Scientist: The target is a carrier domain-containing protein from Actinomycetes, possibly just one domain of it, and the binder is a nanobody.

Target sequence: MQSETQSMIENVARKNLARVLESDVAPGDLDLDTDLAGDYGLTSLNKVVFLMSACDEAGVSLASFTEPDVAGMTTLREVTEALTRHAGEVA

Starting nanobody: QLQLVESGGGLVQAGGSMRLSCAASGSISTILQGWHRQAPGKQRELVAAIFGGETKYDDSVKGRFTISRDNTKNTVYLQMNSLKVEDTAVYYCARLAFLSGSLEEYWGQGTQVTVSS

Backbone model:
């Protein structure tokens, strides 16, 4: 059951992260385990913008995330896993 | 509860200027105030946002658009200069708040901006 949806969500997260970072790095070249704030320089503003756009594109409700969830997702992998988890909850 | 109402949209000639306003009614403290737009057949995309003292603009509007706010009127503005045909879209204002521990989105109903060549 986990196939194109999981792949799509990872691609969505990669695309939206690349966009908010405004870097030349292709979405596919982003490292899933690199610290978003410390290594990619993702500001709190950009993290929230990233989540807004990623959720919108993935069809995931932003209300699925609590303040601790947002603070605790420090890598692209963690974001992708959270989006995938909540995507299974959307009707 | 927070309601957002956009105004200021309409038809404008390429190279022209337009100012959008987004008045909020309600007393919910918000963490982000911003503008998004959606062109026909495209996904809604961020145009500009304010988060605390920080601002962000999409690359396509940098140097042409300015977001600002007037806290006494609970209103957020988008000043759009040097408008291009590709800026044609429905513009939505948005705000985010943590409410009961969850992120809550508030959206206006949208205002059409049409840039003619």
């Amino acid at each position: 059951m986990q196939s194109e949806t999981q792949s799509m969500i990872e691609n969505v997260a990669r695309k939206n992260l690349a966009r908010v970072l405004e870097s030349d790095v292709a979405p596919g070249d982003l490292d899933l385990d690199t610290d978003l704030a410390g290594d990619y320089g993702l500001t709190s503003l950009n993290k929230v913008v990233f989540l807004m756009s990623a959720c919108d594109e993935a069809g995931v409700s932003l209300a699925s995330f609590t303040e601790p969830d947002v603070a605790g997702m420090t890598t692209l992998r963690e974001v992708t896993e959270a989006l995938t988890r909540h995507a299974g909850e959307v009707a | 509860q927070l309601q957002l109402v956009e105004s200021g949209g309409g038809l404008v000639q390429a190279g022209g200027s337009m100012r959008l306003s987004c008045a909020a009614s309600g007393s919910i403290s918000t963490i982000l105030q911003g503008w998004h737009r959606q062109a026909p057949g495209k996904q809604r995309e961020l145009v500009a946002a304010i988060f605390g003292g920080e601002t962000k603009y999409d690359d396509s509007v940098k140097g042409r658009f300015t977001i600002s706010r007037d806290n006494t009127k609970n209103t957020v503005y988008l000043q759009m200069n040097s408008l291009k045909v590709e800026d044609t879209a429905v513009y939505y204002c948005a705000r985010l708040a943590f409410l009961s521990g969850s992120l809550e989105e508030y959206w206006g109903q949208g205002t059409q901006v049409t840039v003619s060549s």

What is the site like?

Colleague: It is mostly helical. The target's L45, V48, V49, M52 and L62 form a hydrophobic surface, with acidic E22, D56 and E67 nearby and loop backbone available at F65. The binder's CDR2 lies by target L45, and its CDR3 runs along target L62 to E67. All structures and binding effects here are predicted by computation, not measured. Numbering is sequential along each chain, not by an antibody scheme.

Scientist: What does F51→L do in the binder's CDR2?

Colleague: It is expected to help. Leucine touches the same target residues as phenylalanine, S44, L45 and V48, so the ring seems unnecessary. Elsewhere, binder S102 gains a hydrogen bond to the backbone of target A63, while binder L96 leaves target L62, so the benefit may be indirect. This mutant becomes the incumbent, the best design so far and the base for further mutations.

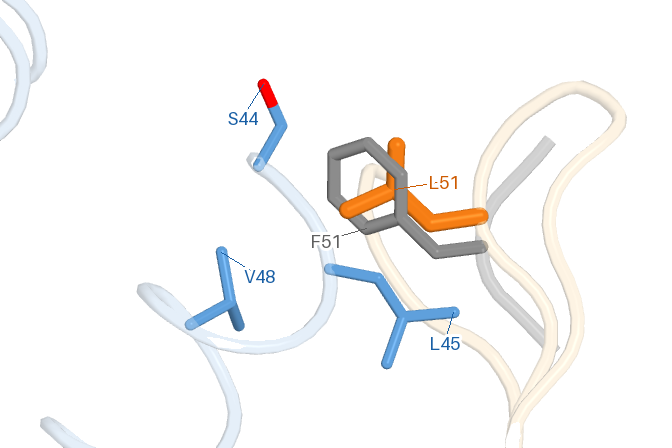
F51→L beside target S44, L45 and V48, with the old side chain gray, the new one orange and target residues blue. Dashes in these pictures mark polar contacts in a single prediction; only those that persist from model to model count as bonds in the text.

Scientist: And K56→R, also in CDR2?

Colleague: That is predicted to be advantageous and is kept. The incumbent's lysine contacts target L45 and V49 and hydrogen-bonds to N46. Arginine does likewise, adding a salt bridge to E22, contact with V20 and a bond to its backbone. Lysine made those contacts in the starting design too, so arginine's broader charged group may simply hold them more readily.

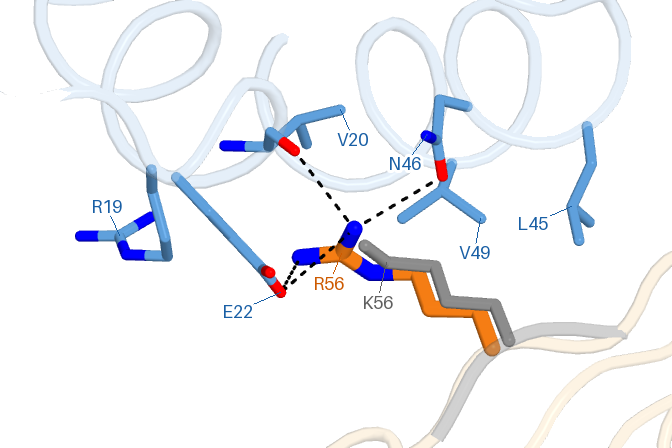
K56→R with target V20, E22, L45, N46 and V49.

Scientist: What about E105→M in CDR3?

Colleague: It is expected to help, giving a new incumbent. Glutamate lay against target L62, whereas methionine meets target M52, which binder L32 now touches too. An uncharged, flexible chain plausibly suits this greasy patch better than an acid.

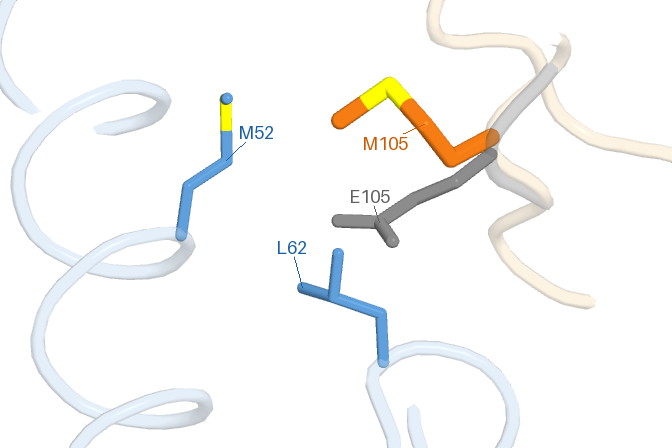
E105→M near target M52 and L62.

Scientist: How do S102→H and E104→N fare together in CDR3?

Colleague: The pair is predicted to be advantageous, and both carry forward. Histidine keeps serine's contact with target A63 and the bond to its backbone, and also reaches T66. At binder position 104, glutamate only grazed A63, and asparagine has no lasting contact. Either the added reach or the lost negative charge could matter; this mutant cannot separate them.

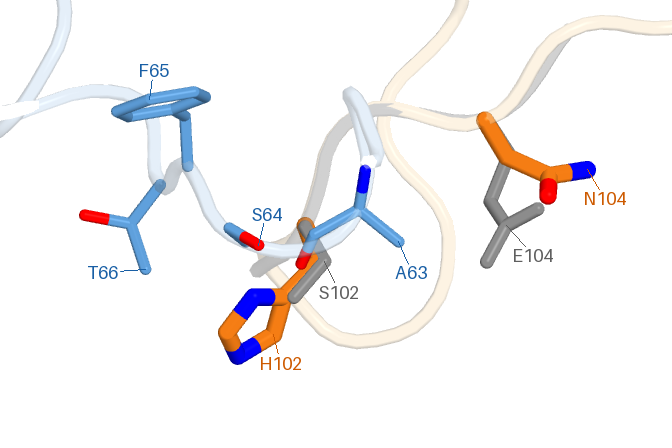
S102→H and E104→N along target A63, S64, F65 and T66.

Scientist: Suppose that histidine then changes, H102→G?

Colleague: That is expected to hurt, so histidine stays. Glycine merely brushes target A63 and F65, giving up the hydrogen bond and the T66 contact. Binder F98 and L103 pick up contacts, but apparently not enough to replace the side chain.

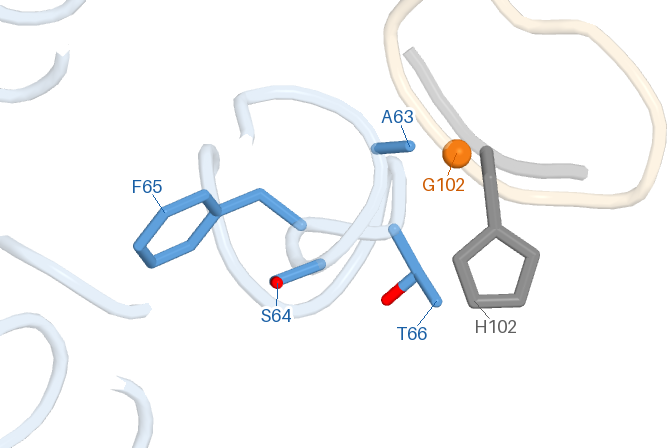
H102→G beside target A63, S64, F65 and T66.

Scientist: What of E54→H in CDR2 with L103→M in CDR3?

Colleague: This mutant is predicted to be damaging and is dropped. Histidine stays against target L45 but loses glutamate's contact and hydrogen bond with T43. Methionine preserves leucine's contacts with target L62 and F65, including the backbone bond to F65, and adds V70. Binder F98 also loses target T66. Neither mutation can be blamed alone.

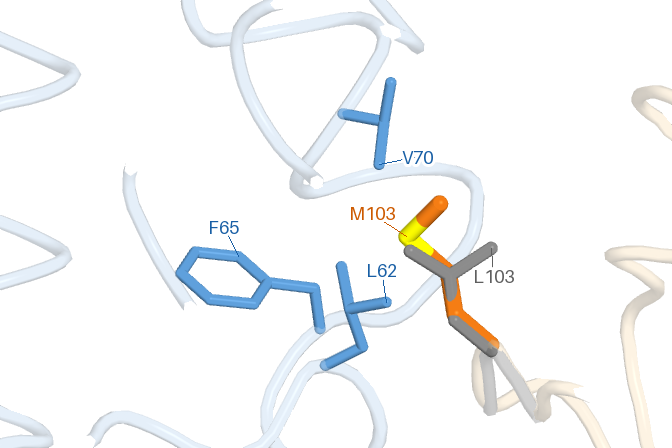
L103→M among target L62, F65 and V70.

Scientist: And E54→D by itself?

Colleague: It is predicted to be tolerated, with no real change, so the incumbent stands. The shorter acid also keeps target L45 and loses T43, which suggests that the T43 hydrogen bond is dispensable.

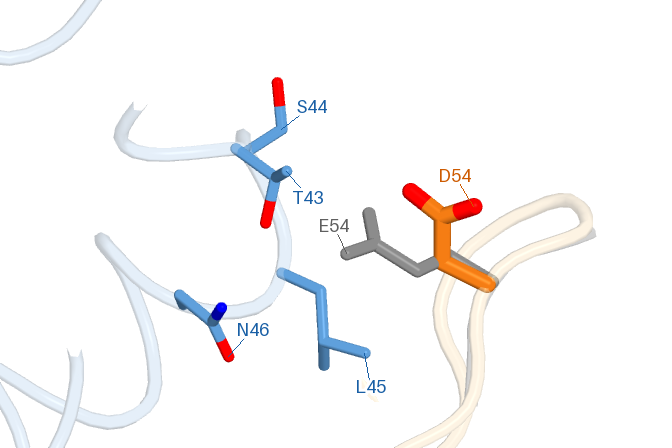
E54→D near target T43, S44, L45 and N46.

Scientist: What happens with A49→D and I50→L in the binder's CDR2?

Colleague: They are expected to hurt severely, and neither is kept. Both original residues only skim target L45, and the mutant has no reliably predicted binding arrangement, so contacts cannot explain it. A charge in a tight space might disturb the nanobody's own structure, but that is conjecture, and the leucine could contribute.

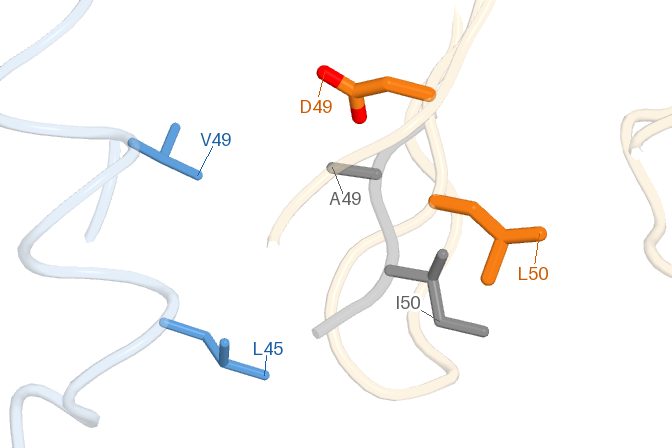
A49→D and I50→L with target L45 and V49.

Scientist: How about T30→S in CDR1 with M105→R in CDR3?

Colleague: Together they are predicted to be tolerated, without displacing the incumbent. Neither residue at position 30 engages the target steadily. Arginine retains target M52, adds L62 and forms a salt bridge with D56, its long stem perhaps standing in for methionine. CDR3 gains backbone bonds too, while binder H102 loses its packing against target A63. Extra contacts need not mean a better design.

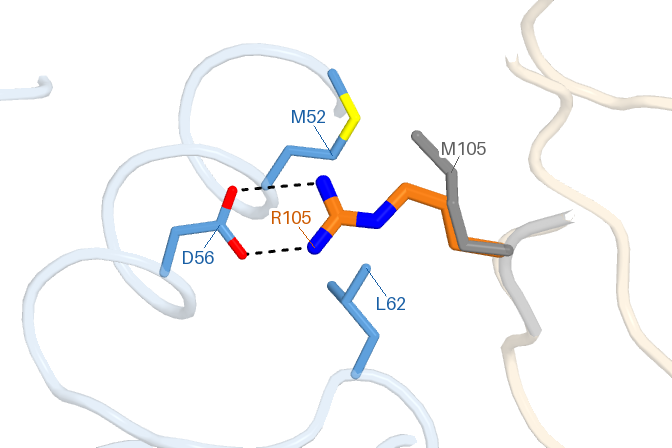
M105→R with target M52, D56 and L62.

Scientist: What does L96→V do in CDR3?

Colleague: It is expected to be neutral, and leucine remains. Valine keeps target M52 and adds V48, and binder G101 gains a backbone bond to target E67. However, binder L32 loses target L45 and binder F98 loses target T66, so the changes may cancel.

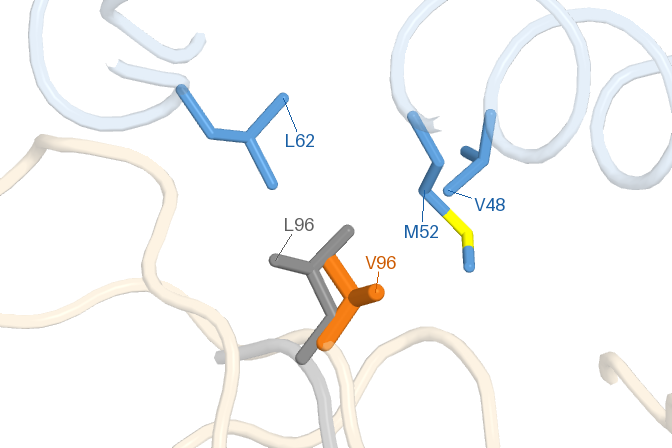
L96→V facing target V48, M52 and L62.

Scientist: And L103→P in the same loop?

Colleague: That is predicted to be highly damaging and is discarded. Leucine rests against target L62 and F65 and pairs its backbone with that of F65. Proline retains only L62. It has no amide hydrogen to donate and restricts the loop's shape, which probably explains much of the loss, even though binder H102 now bonds to the F65 backbone.

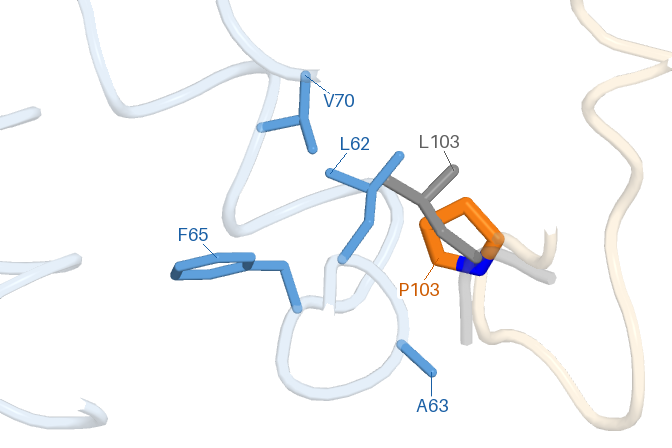
L103→P beside target L62, A63, F65 and V70.

Scientist: What about an aromatic there, L103→F?

Colleague: It is expected to hurt, leaving the incumbent in place. The ring touches target L62 and V70 but loses both the packing and the backbone bond with F65. Binder L96, F98 and H102 also shift or shed contacts, as though the bulk displaces the loop.

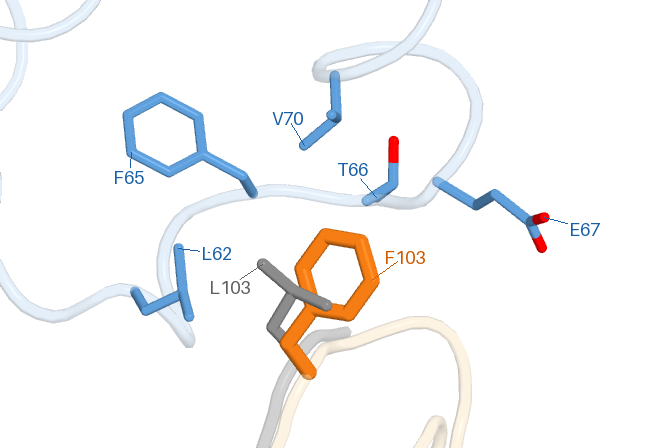
L103→F among target L62, F65, T66, E67 and V70.

Scientist: And a small residue, L103→A?

Colleague: This is predicted to be damaging, so leucine stays. Alanine keeps target L62 and the backbone bond, but no longer nestles against F65. The bond alone thus seems insufficient, and the side chain's fit appears to matter too.

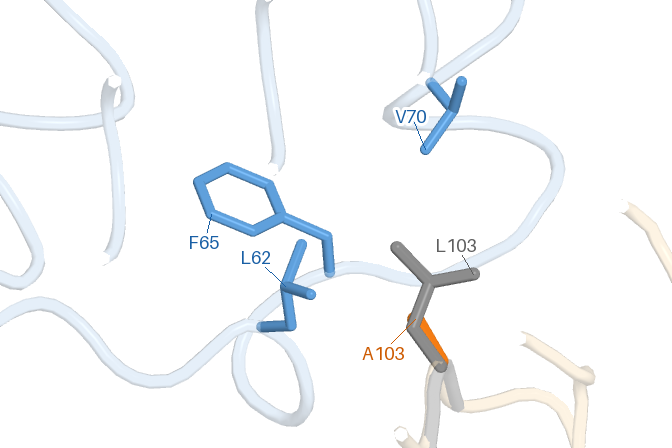
L103→A near target L62, F65 and V70.

Scientist: How does M105→F compare with the incumbent?

Colleague: It is expected to hurt and is set aside. Phenylalanine keeps target M52 and adds L62, but binder L32 and L96 both lose M52. A rigid ring may crowd out these neighbours where flexible methionine or arginine does not.

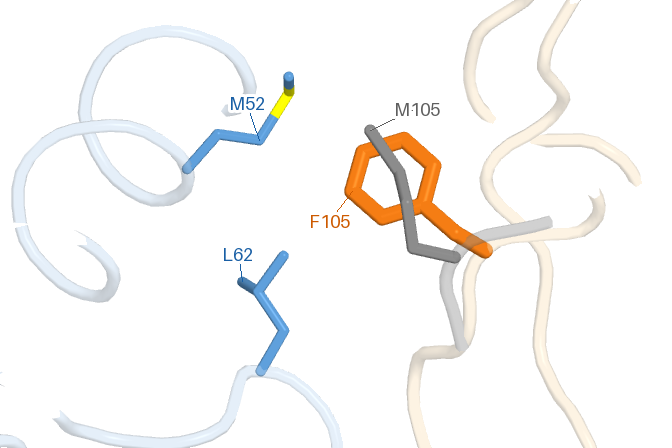
M105→F beside target M52 and L62.

Scientist: What about I31→D in CDR1?

Colleague: The mutation is predicted to be damaging and is not kept. Isoleucine only grazes target V48, and aspartate has no stable contact, so contacts say little. Placing an acid near a hydrophobic surface on an acidic target may be costly.

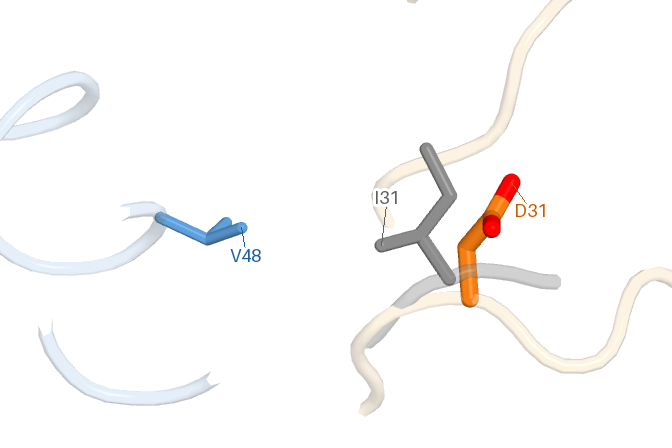
I31→D near target V48.

Scientist: And I31→M combined with L96→I?

Colleague: They are predicted to be tolerated, and the incumbent is unchanged. Methionine makes fuller contact with target V48, and the new isoleucine reaches V48 and L62 as well as M52. Among other shifts, binder L32 loses target L45 and M52, so the packing seems redistributed rather than improved.

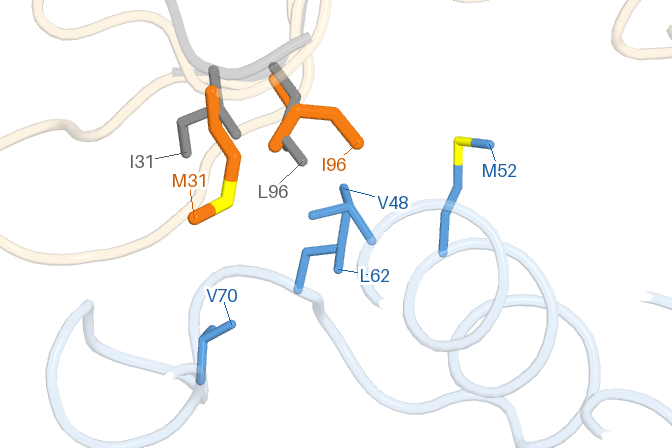
L96→I and I31→M with target V48, M52, L62 and V70.

Scientist: What does F98→N do in CDR3?

Colleague: It is expected to make little difference, so phenylalanine stays. The ring lay against target T66 and E67, whereas asparagine hydrogen-bonds to E67. Binder I31 and L51 gain contacts with target E67 and V48, respectively. This polar stretch seems to accept either chemistry.

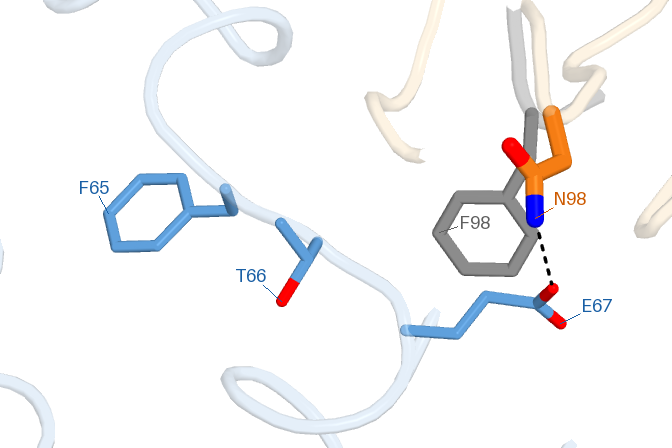
F98→N beside target F65, T66 and E67.

Scientist: Which design is best overall?

Colleague: The one carrying F51→L, K56→R, S102→H, E104→N and E105→M. It is predicted to be far better than the start, with moderate confidence in its modelled interface.

Its sequence: QLQLVESGGGLVQAGGSMRLSCAASGSISTILQGWHRQAPGKQRELVAAILGGETRYDDSVKGRFTISRDNTKNTVYLQMNSLKVEDTAVYYCARLAFLSGHLNMYWGQGTQVTVSS

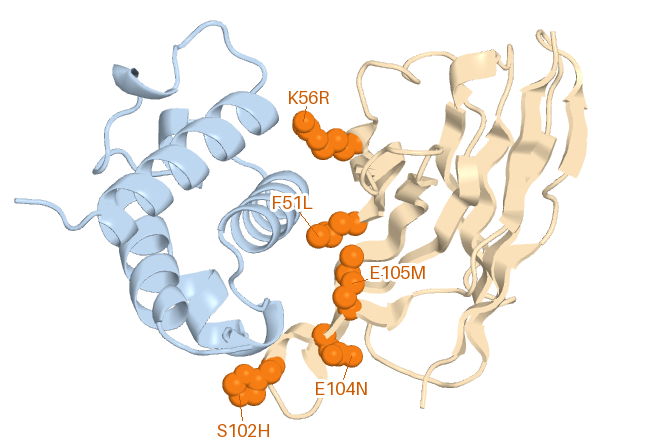
The whole final complex, target pale blue and binder pale orange, with side chains that differ from the start as orange spheres.

Scientist: So what does this target want from a binder?

Colleague: The predictions favor moderately sized hydrophobic side chains across its helical surface: binder L32, L46, L51, L96 and M105 together cover target L45, V48, V49 and M52. Position 105 suits a long, flexible chain. Binder L103 looks especially demanding, with leucine both fitting against target L62 and F65 and pairing with the F65 backbone.

Around that core, they favor arginine at binder position 56, linking target V20, E22 and N46, and histidine at 102, reaching target A63 and T66. Binder positions 54, 96 and 98 allow some variation.

They disfavor proline, alanine or phenylalanine at binder position 103, phenylalanine at 51 or 105, glycine at 102, acids at 31 or 105, and the pairs A49→D with I50→L and E54→H with L103→M.